# Designing a nanobody against V-type ATP synthase subunit F

An arginine stands out at this site on V-type ATP synthase subunit F from an Acholeplasmataceae bacterium: a charged helix residue beside a largely hydrophobic surface.

Target: MQIEIACIGEREDIILFQGIGITTFVLKDRVDVNQKIDELATSGTKIILVSDIFNEAIAETLERYETKPYPIILSLPLSGVQSEKGLEKIRKDVERAIGINIF

Starting nanobody: QVKLQQSGGGLVQPGGSLRLSCAASESISSKSVLGWYRQAPGNQRELVATIGLLGKINYADSVKGRFTISRDNAKNTVYLQMNNLEPGDTAVYYCNLDATLLGPGGADYWGQGTQVTVSS

Predicted complex (target, then binder):
């Protein structure tokens, strides 16, 4: 199964993104996150959403993909979210940005 | 700092056509979401059309089949072709360039607005 859009985050509740066709990976170790990004890129994933808690940890990995059309790797602002309602708002923002069911 | 300059609006009879243009002051990132919104007096601003990050285009049900969003990267311009206009399409139309998911400092830019009036 080809993964077109993936989300990597530290929070187990990111599973709500599966409802809009996004494959989720709950990872807490910076080495695991970088390895998953490389695996997804090699398998042809188009968009990788990554929790902003990992921004410093993935800097070198991002440089490897900077000049390539894919994957598009985006920071997801999960670190400040304290509620399910706040997470739902982020999910809707992602839907809009990707162009998934925005009406 | 991106500036969005709109043009192409005006007064048109029902069934007529207009093409709205939105020129960016600098190159538009391929990682930006592009959109057209509209707002009639007394109403909330509503989404009309978007081009998402993967190039997927979406339209509001009320404009499907009549409106077409497109972009010309060489001219840094986004277009909205509006055909078979109805009085209900009367509104101020705004173009939008959304880069907020590109990371810190990503910004949400709006054009100045273009009046479209459909009246017999």
């Amino acid at each position: 199964m080809q993964i077109e859009i993936a989300c990597i985050g530290e929070r187990e509740d990111i599973i709500l993104f599966q409802g809009i066709g996004i494959t989720t990976f709950v990872l807490k170790d910076r080495v695991d996150v970088n390895q998953k990004i490389d695996e997804l890129a090699t398998s042809g994933t188009k968009i990788i959403l990554v929790s902003d808690i990992f921004n410093e940890a993935i800097a070198e990995t991002l440089e490897r993909y900077e000049t390539k059309p894919y994957p598009i790797i985006l920071s997801l602002p999960l670190s400040g979210v304290q509620s399910e309602k706040g997470l739902e708002k982020i999910r809707k923002d992602v839907e809009r940005a990707i162009g998934i069911n925005i009406f | 700092q991106v500036k969005l300059q709109q043009s192409g609006g005006g007064l048109v009879q029902p069934g007529g056509s207009l093409r709205l243009s939105c020129a960016a002051s600098e190159s538009i990132s391929s990682k930006s979401v592009l959109g057209w919104y509209r707002q009639a007096p007394g109403n909330q601003r509503e989404l009309v059309a978007t081009i998402g990050l993967l190039g997927k285009i979406n339209y509001a049900d009320s404009v499907k089949g009549r409106f077409t969003i497109s972009r010309d990267n060489a001219k840094n311009t986004v277009y909205l072709q509006m055909n078979n206009l109805e009085p209900g399409d009367t509104a101020v139309y705004y173009c939008n360039l959304d880069a907020t998911l590109l990371g810190p400092g990503g910004a949400d830019y709006w054009g100045q607005g273009t009046q479209v009036t459909v009246s017999s």

Every structure and binding outcome here is computed, not measured. Numbering is sequential along each chain, and all edits are to the binder.

## K56R + D98W

K56 in CDR2 grazes target G99, while D98 in CDR3 forms a salt bridge with target R96. If K56R + D98W is introduced, binding is predicted to improve.

The pose shifts. R56 hydrogen-bonds to the backbone of target I98, and W98 lies against target L74, D93, R96 and A97. Burying this surface plausibly repays the lost salt bridge. Both edits carry forward.

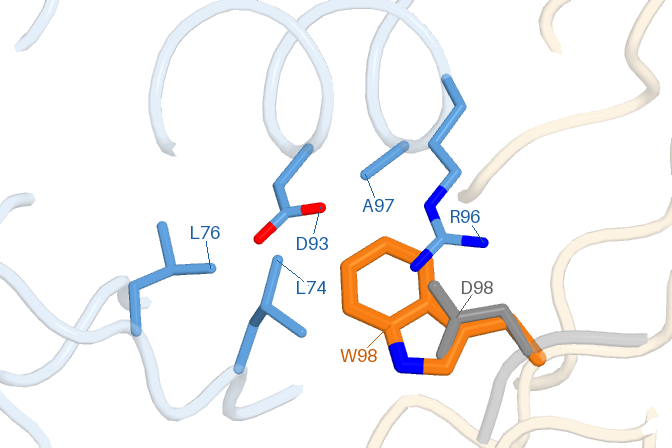
D98W, with the old binder overlaid on the new pose: old side chain gray, new orange, and target L74, L76, D93, R96 and A97 blue. The close-ups each come from a single predicted structure, whose polar contacts are dashed; the discussion ignores those that don't recur across predictions.

## I28R

I28 in CDR1 has no steady target contact. With I28R in place, predicted binding is much stronger than for the best design so far.

R28 has none either, so no direct contact explains the gain. The pose shifts, bringing binder L47 onto target F103 and binder L54 onto target E4 and I5. The edit stays.

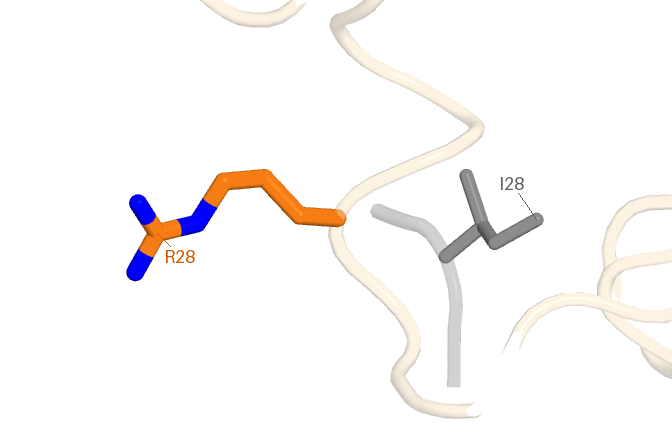
I28R, with no target residue near enough to draw.

## N58D + W98D + G103S

N58 in CDR2 hydrogen-bonds to the target's G99 backbone and contacts its I102 and F103. W98 covers target D93, R96 and A97, and G103 in CDR3 brushes target S75 and P77. The predicted binding outlook is strongly negative.

No reliable pose emerges, so contacts cannot explain the loss. The edits are dropped.

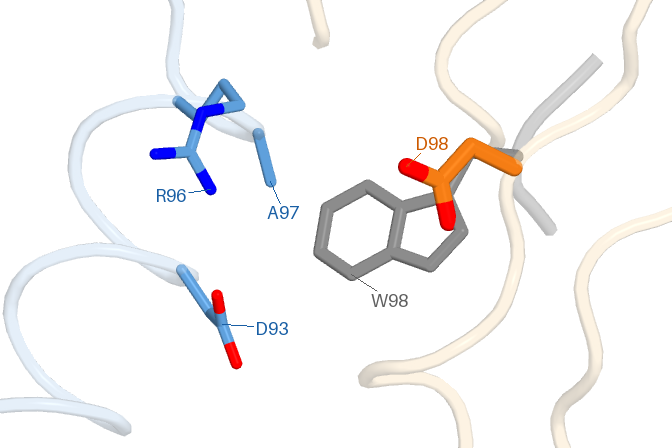
W98D with target D93, R96 and A97.

## L53I + L102S + G103M

L53 in CDR2 contacts target I47, I72 and A97, while CDR3's L102 and G103 skim target S75. If these edits are introduced, binding is expected to weaken sharply.

The pose shifts. I53 keeps a backbone hydrogen bond with target A97 but loses target I47, and S102 and M103 touch little. A side chain branching nearer the backbone may lack the reach, though that edit is not isolated. None is kept.

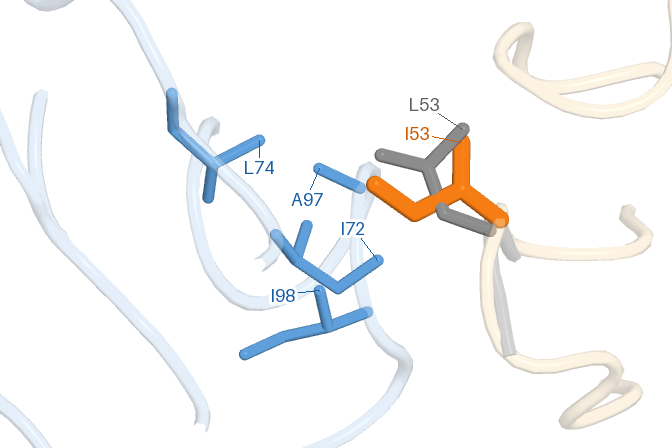
L53I, old binder overlaid on the new pose, with target I72, L74, A97 and I98.

## L54G + N58K + L101I

L54 in CDR2 rests on target E4, I5, K46 and I47, N58 bonds to target G99, and L101 in CDR3 touches target L74. With these edits, modelled binding is much weaker than for the best design so far.

In a shifted pose, G54 only grazes target I72, K58 pairs with target E95, and I101 meets target L62. The new salt bridge probably cannot replace the lost packing and hydrogen bond. All are dropped.

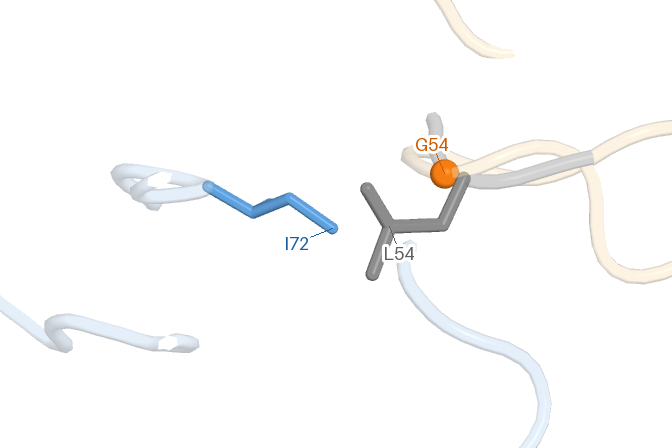
L54G, old binder overlaid on the new pose, with target I72.

## P104R

P104 in CDR3 lightly touches target P77. The predicted outlook for P104R is negative.

R104 merely brushes target S75, so contacts explain little; losing proline's rigidity may loosen the loop. Proline stays.

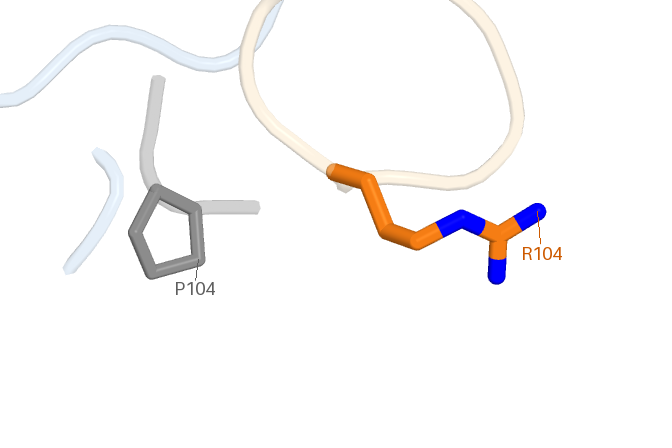
P104R, old binder overlaid on the new pose, with no target residue in range.

## L53V + N58Q + L102I

L53 contacts target I47, I72 and A97, N58 engages target G99, I102 and F103, and L102 skims target S75. If these edits are made, predicted binding falls steeply.

The pose shifts, V53 misses target I47, and Q58 and binder I102 make only glancing contacts. Side-chain reach may matter at both CDR2 positions. The edits are discarded.

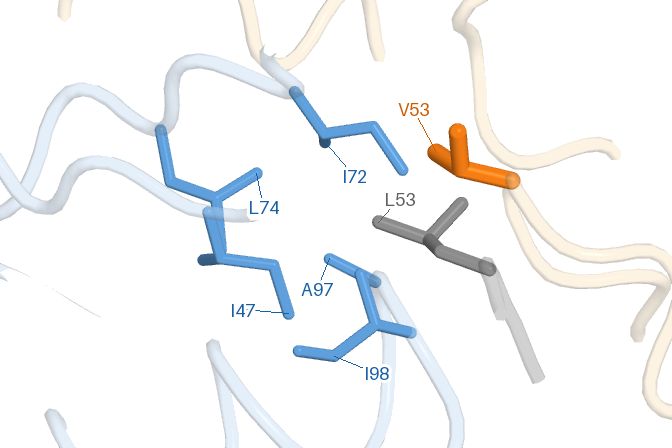
L53V with target I47, I72, L74, A97 and I98.

## V33T

V33 in CDR1 sits against target A97. With V33T in place, computed binding is weaker than for the best design so far.

T33 hydrogen-bonds to that alanine's backbone, while binder L53 loses target I72. The bond may not repay stripping water from a hydroxyl. Valine stays.

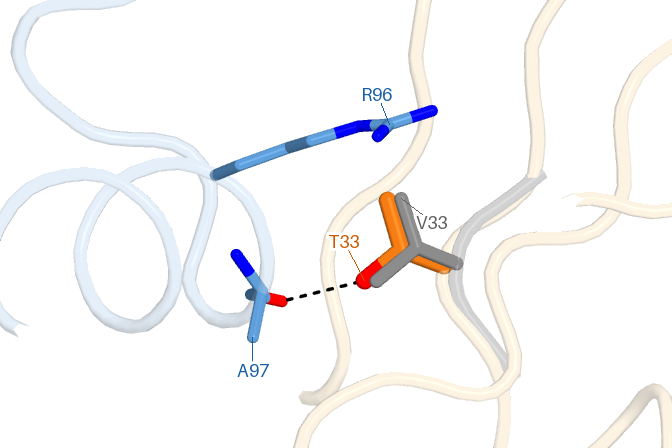
V33T with target R96 and A97.

## L54M + N58I + W98Y

L54 occupies the patch around target I47, N58 bonds to target G99, and W98 covers the helix at target R96. The predicted outlook is strongly negative.

There is no dependable pose to interpret, though changing three well-engaged residues together may remove too much support. None is retained.

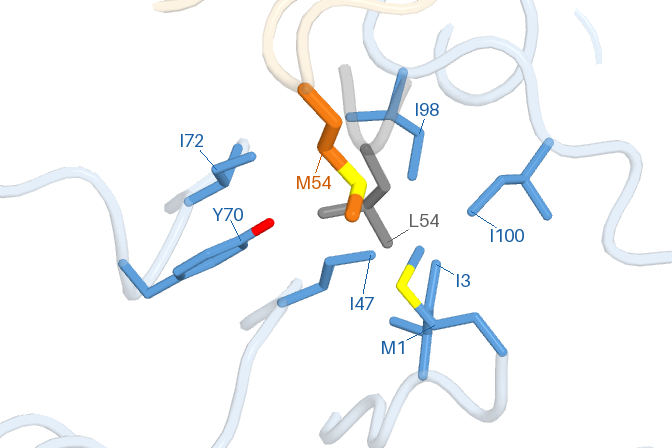
L54M with target residues including I47, Y70, I72 and I98.

## L34A

L34 in CDR1 makes no lasting target contact. If L34A is introduced, binding is predicted to stay about the same.

A34 also stays clear of the target, which probably explains the tolerance, although binder T100 gains contact with target L74. The best design so far is unchanged.

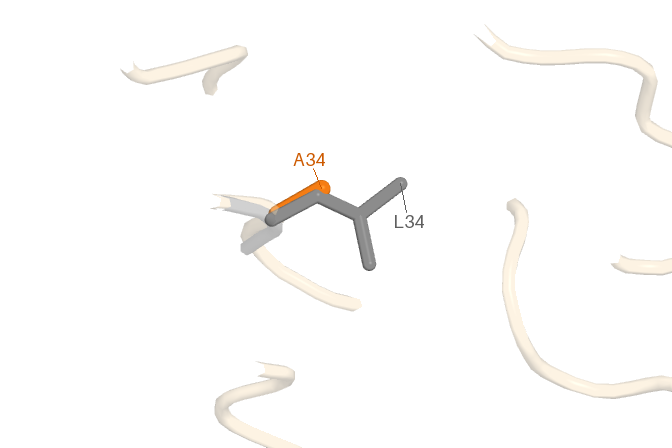
L34A, with no target residue near enough to draw.

## L54F + Y59W + L101F

L54 lies on the patch around target I47, Y59 in CDR2 grazes target F103, and L101 touches target L74. With these edits, predicted binding is much weaker than for the best design so far.

The pose is too uncertain to read. Three larger side chains might crowd the interface, and all are dropped.

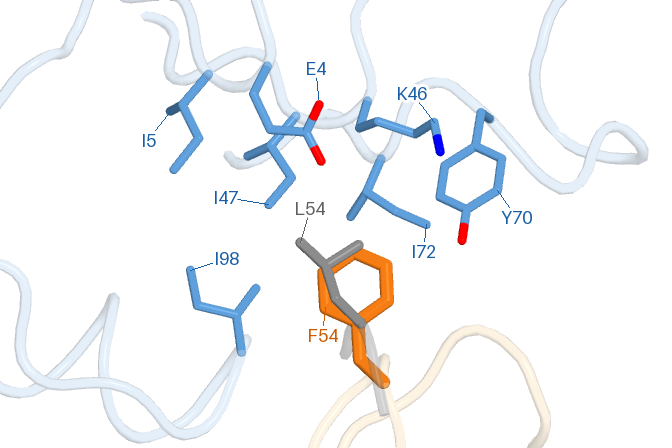
L54F with target residues including E4, I5, K46 and I47.

## L34A + A99L + T100P

L34 and CDR3's A99 lack steady target contacts, and T100 just reaches target L74. The predicted outlook is positive.

P100 settles against target L74, while A34 and L99 remain uninvolved. Proline may add nonpolar contact and stiffen CDR3, but its share is not isolated. All three carry forward.

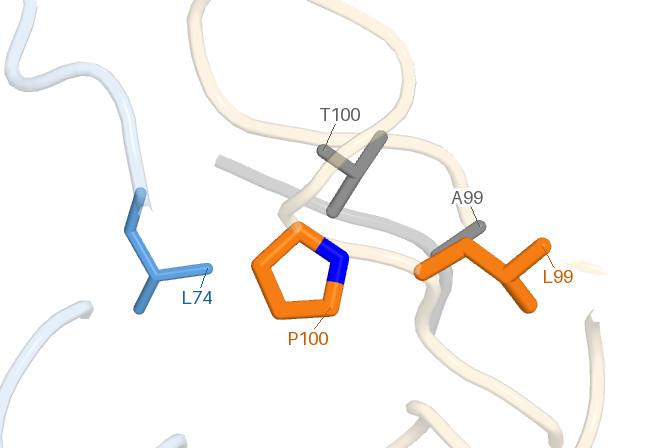
T100P and A99L with target L74.

## G52V + L101T

G52 in CDR2 brushes target A97, and L101 rests on target I72 and L74. If both edits are introduced, binding is expected to weaken greatly.

V52 presses on target A97, I98 and G99, binder R56 loses target I100, and T101 only skims target I73 and L74. Crowding at the helix end, lost hydrophobic contact or both could be responsible. Neither edit stays.

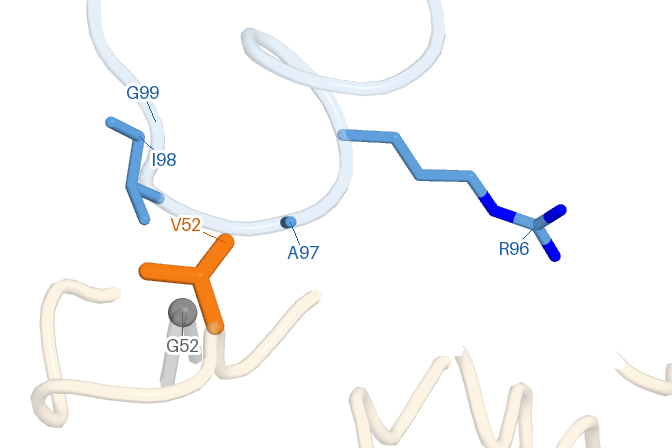
G52V with target R96, A97, I98 and G99.

## L54F

L54 contacts target E4, I5, K46 and I47. With L54F alone, modelled binding is much weaker than for the best design so far.

F54 reaches target I3, K46, I47, Y70 and I72, yet binder L47, L53 and N58 lose target F103, I47 and I102, respectively. The ring seems to fit at the expense of the wider interface. Leucine stays.

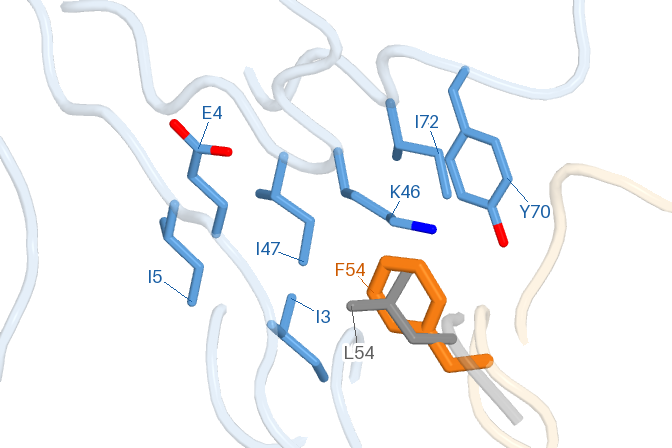
L54F with target I3, E4, I5, K46, I47, Y70 and I72.

## N58Y

N58 bonds to the target's G99 backbone and touches its I102 and F103. The predicted outlook for N58Y is strongly negative.

Y58 keeps only target I102. Binder R56 also loses its bond to target G99, and framework residues L47 and A60 leave target F103. Tyrosine is probably too bulky for this loop, so asparagine's compact amide fits better. N58 stays.

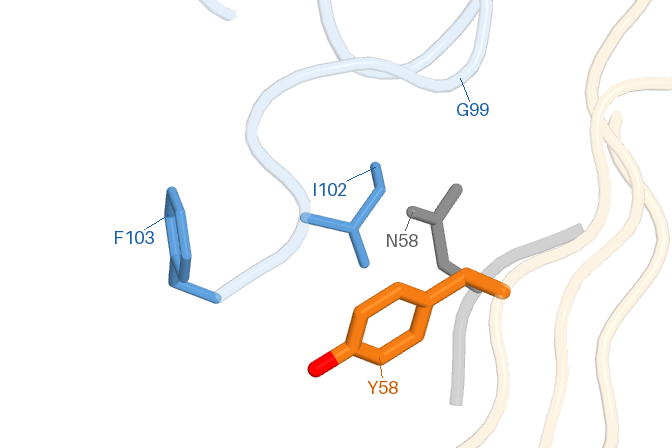
N58Y with target G99, I102 and F103.

## W98D

W98 lies across target D93, R96 and A97. If W98D is introduced, predicted binding drops sharply.

D98 regains its salt bridge with target R96, but binder D108 loses its own to that arginine. The edit apparently trades one bridge for another while giving up broad packing. Tryptophan stays.

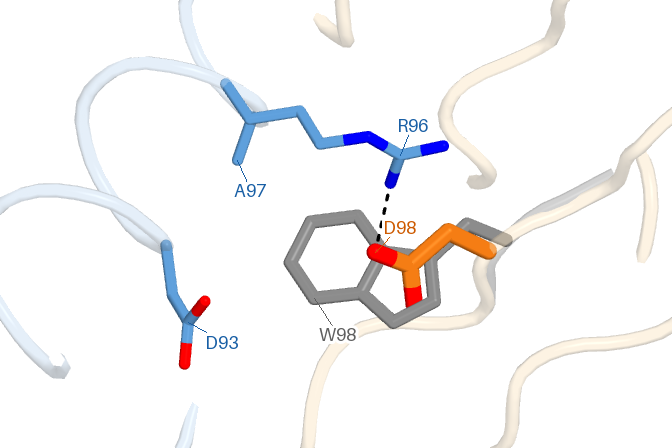
W98D with target D93, R96 and A97.

## What this target wants

The best design overall carries I28R + L34A + K56R + D98W + A99L + T100P and is predicted to bind far better than the start.

Final nanobody: QVKLQQSGGGLVQPGGSLRLSCAASESRSSKSVAGWYRQAPGNQRELVATIGLLGRINYADSVKGRFTISRDNAKNTVYLQMNNLEPGDTAVYYCNLWLPLLGPGGADYWGQGTQVTVSS

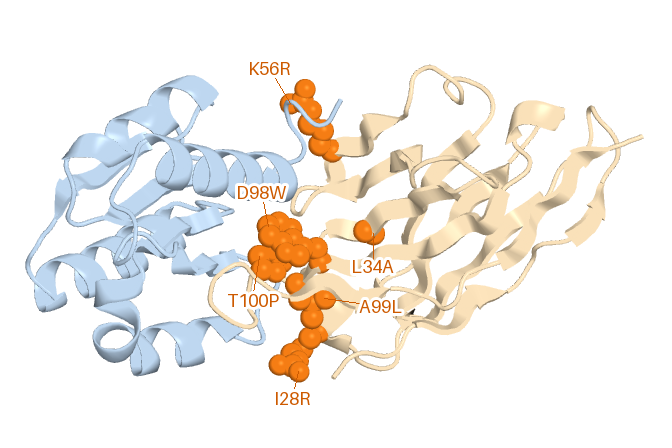
The final complex, target pale blue and binder pale orange, with changed side chains as orange spheres.

At the target's R96 and A97, the predictions favor tryptophan at binder position 98 and nonpolar valine at 33, with binder D108 supplying the countercharge. Along the target's strands, they favor leucines at binder positions 53, 54 and 101, accompanied by proline at 100. At the target's G99 to F103 loop, they favor hydrogen-bond donors, binder R56 and N58, supported by framework packing. They also favor arginine at binder position 28, although it lacks a steady contact.

The predictions argue against aromatic rings at binder positions 54 and 58, threonine at 33, aspartate at 98 and arginine at 104. Designs altering binder G52, L53 or L101 also fare poorly, though those edits always come with others. A new contact is worth little if it unsettles the packing around it.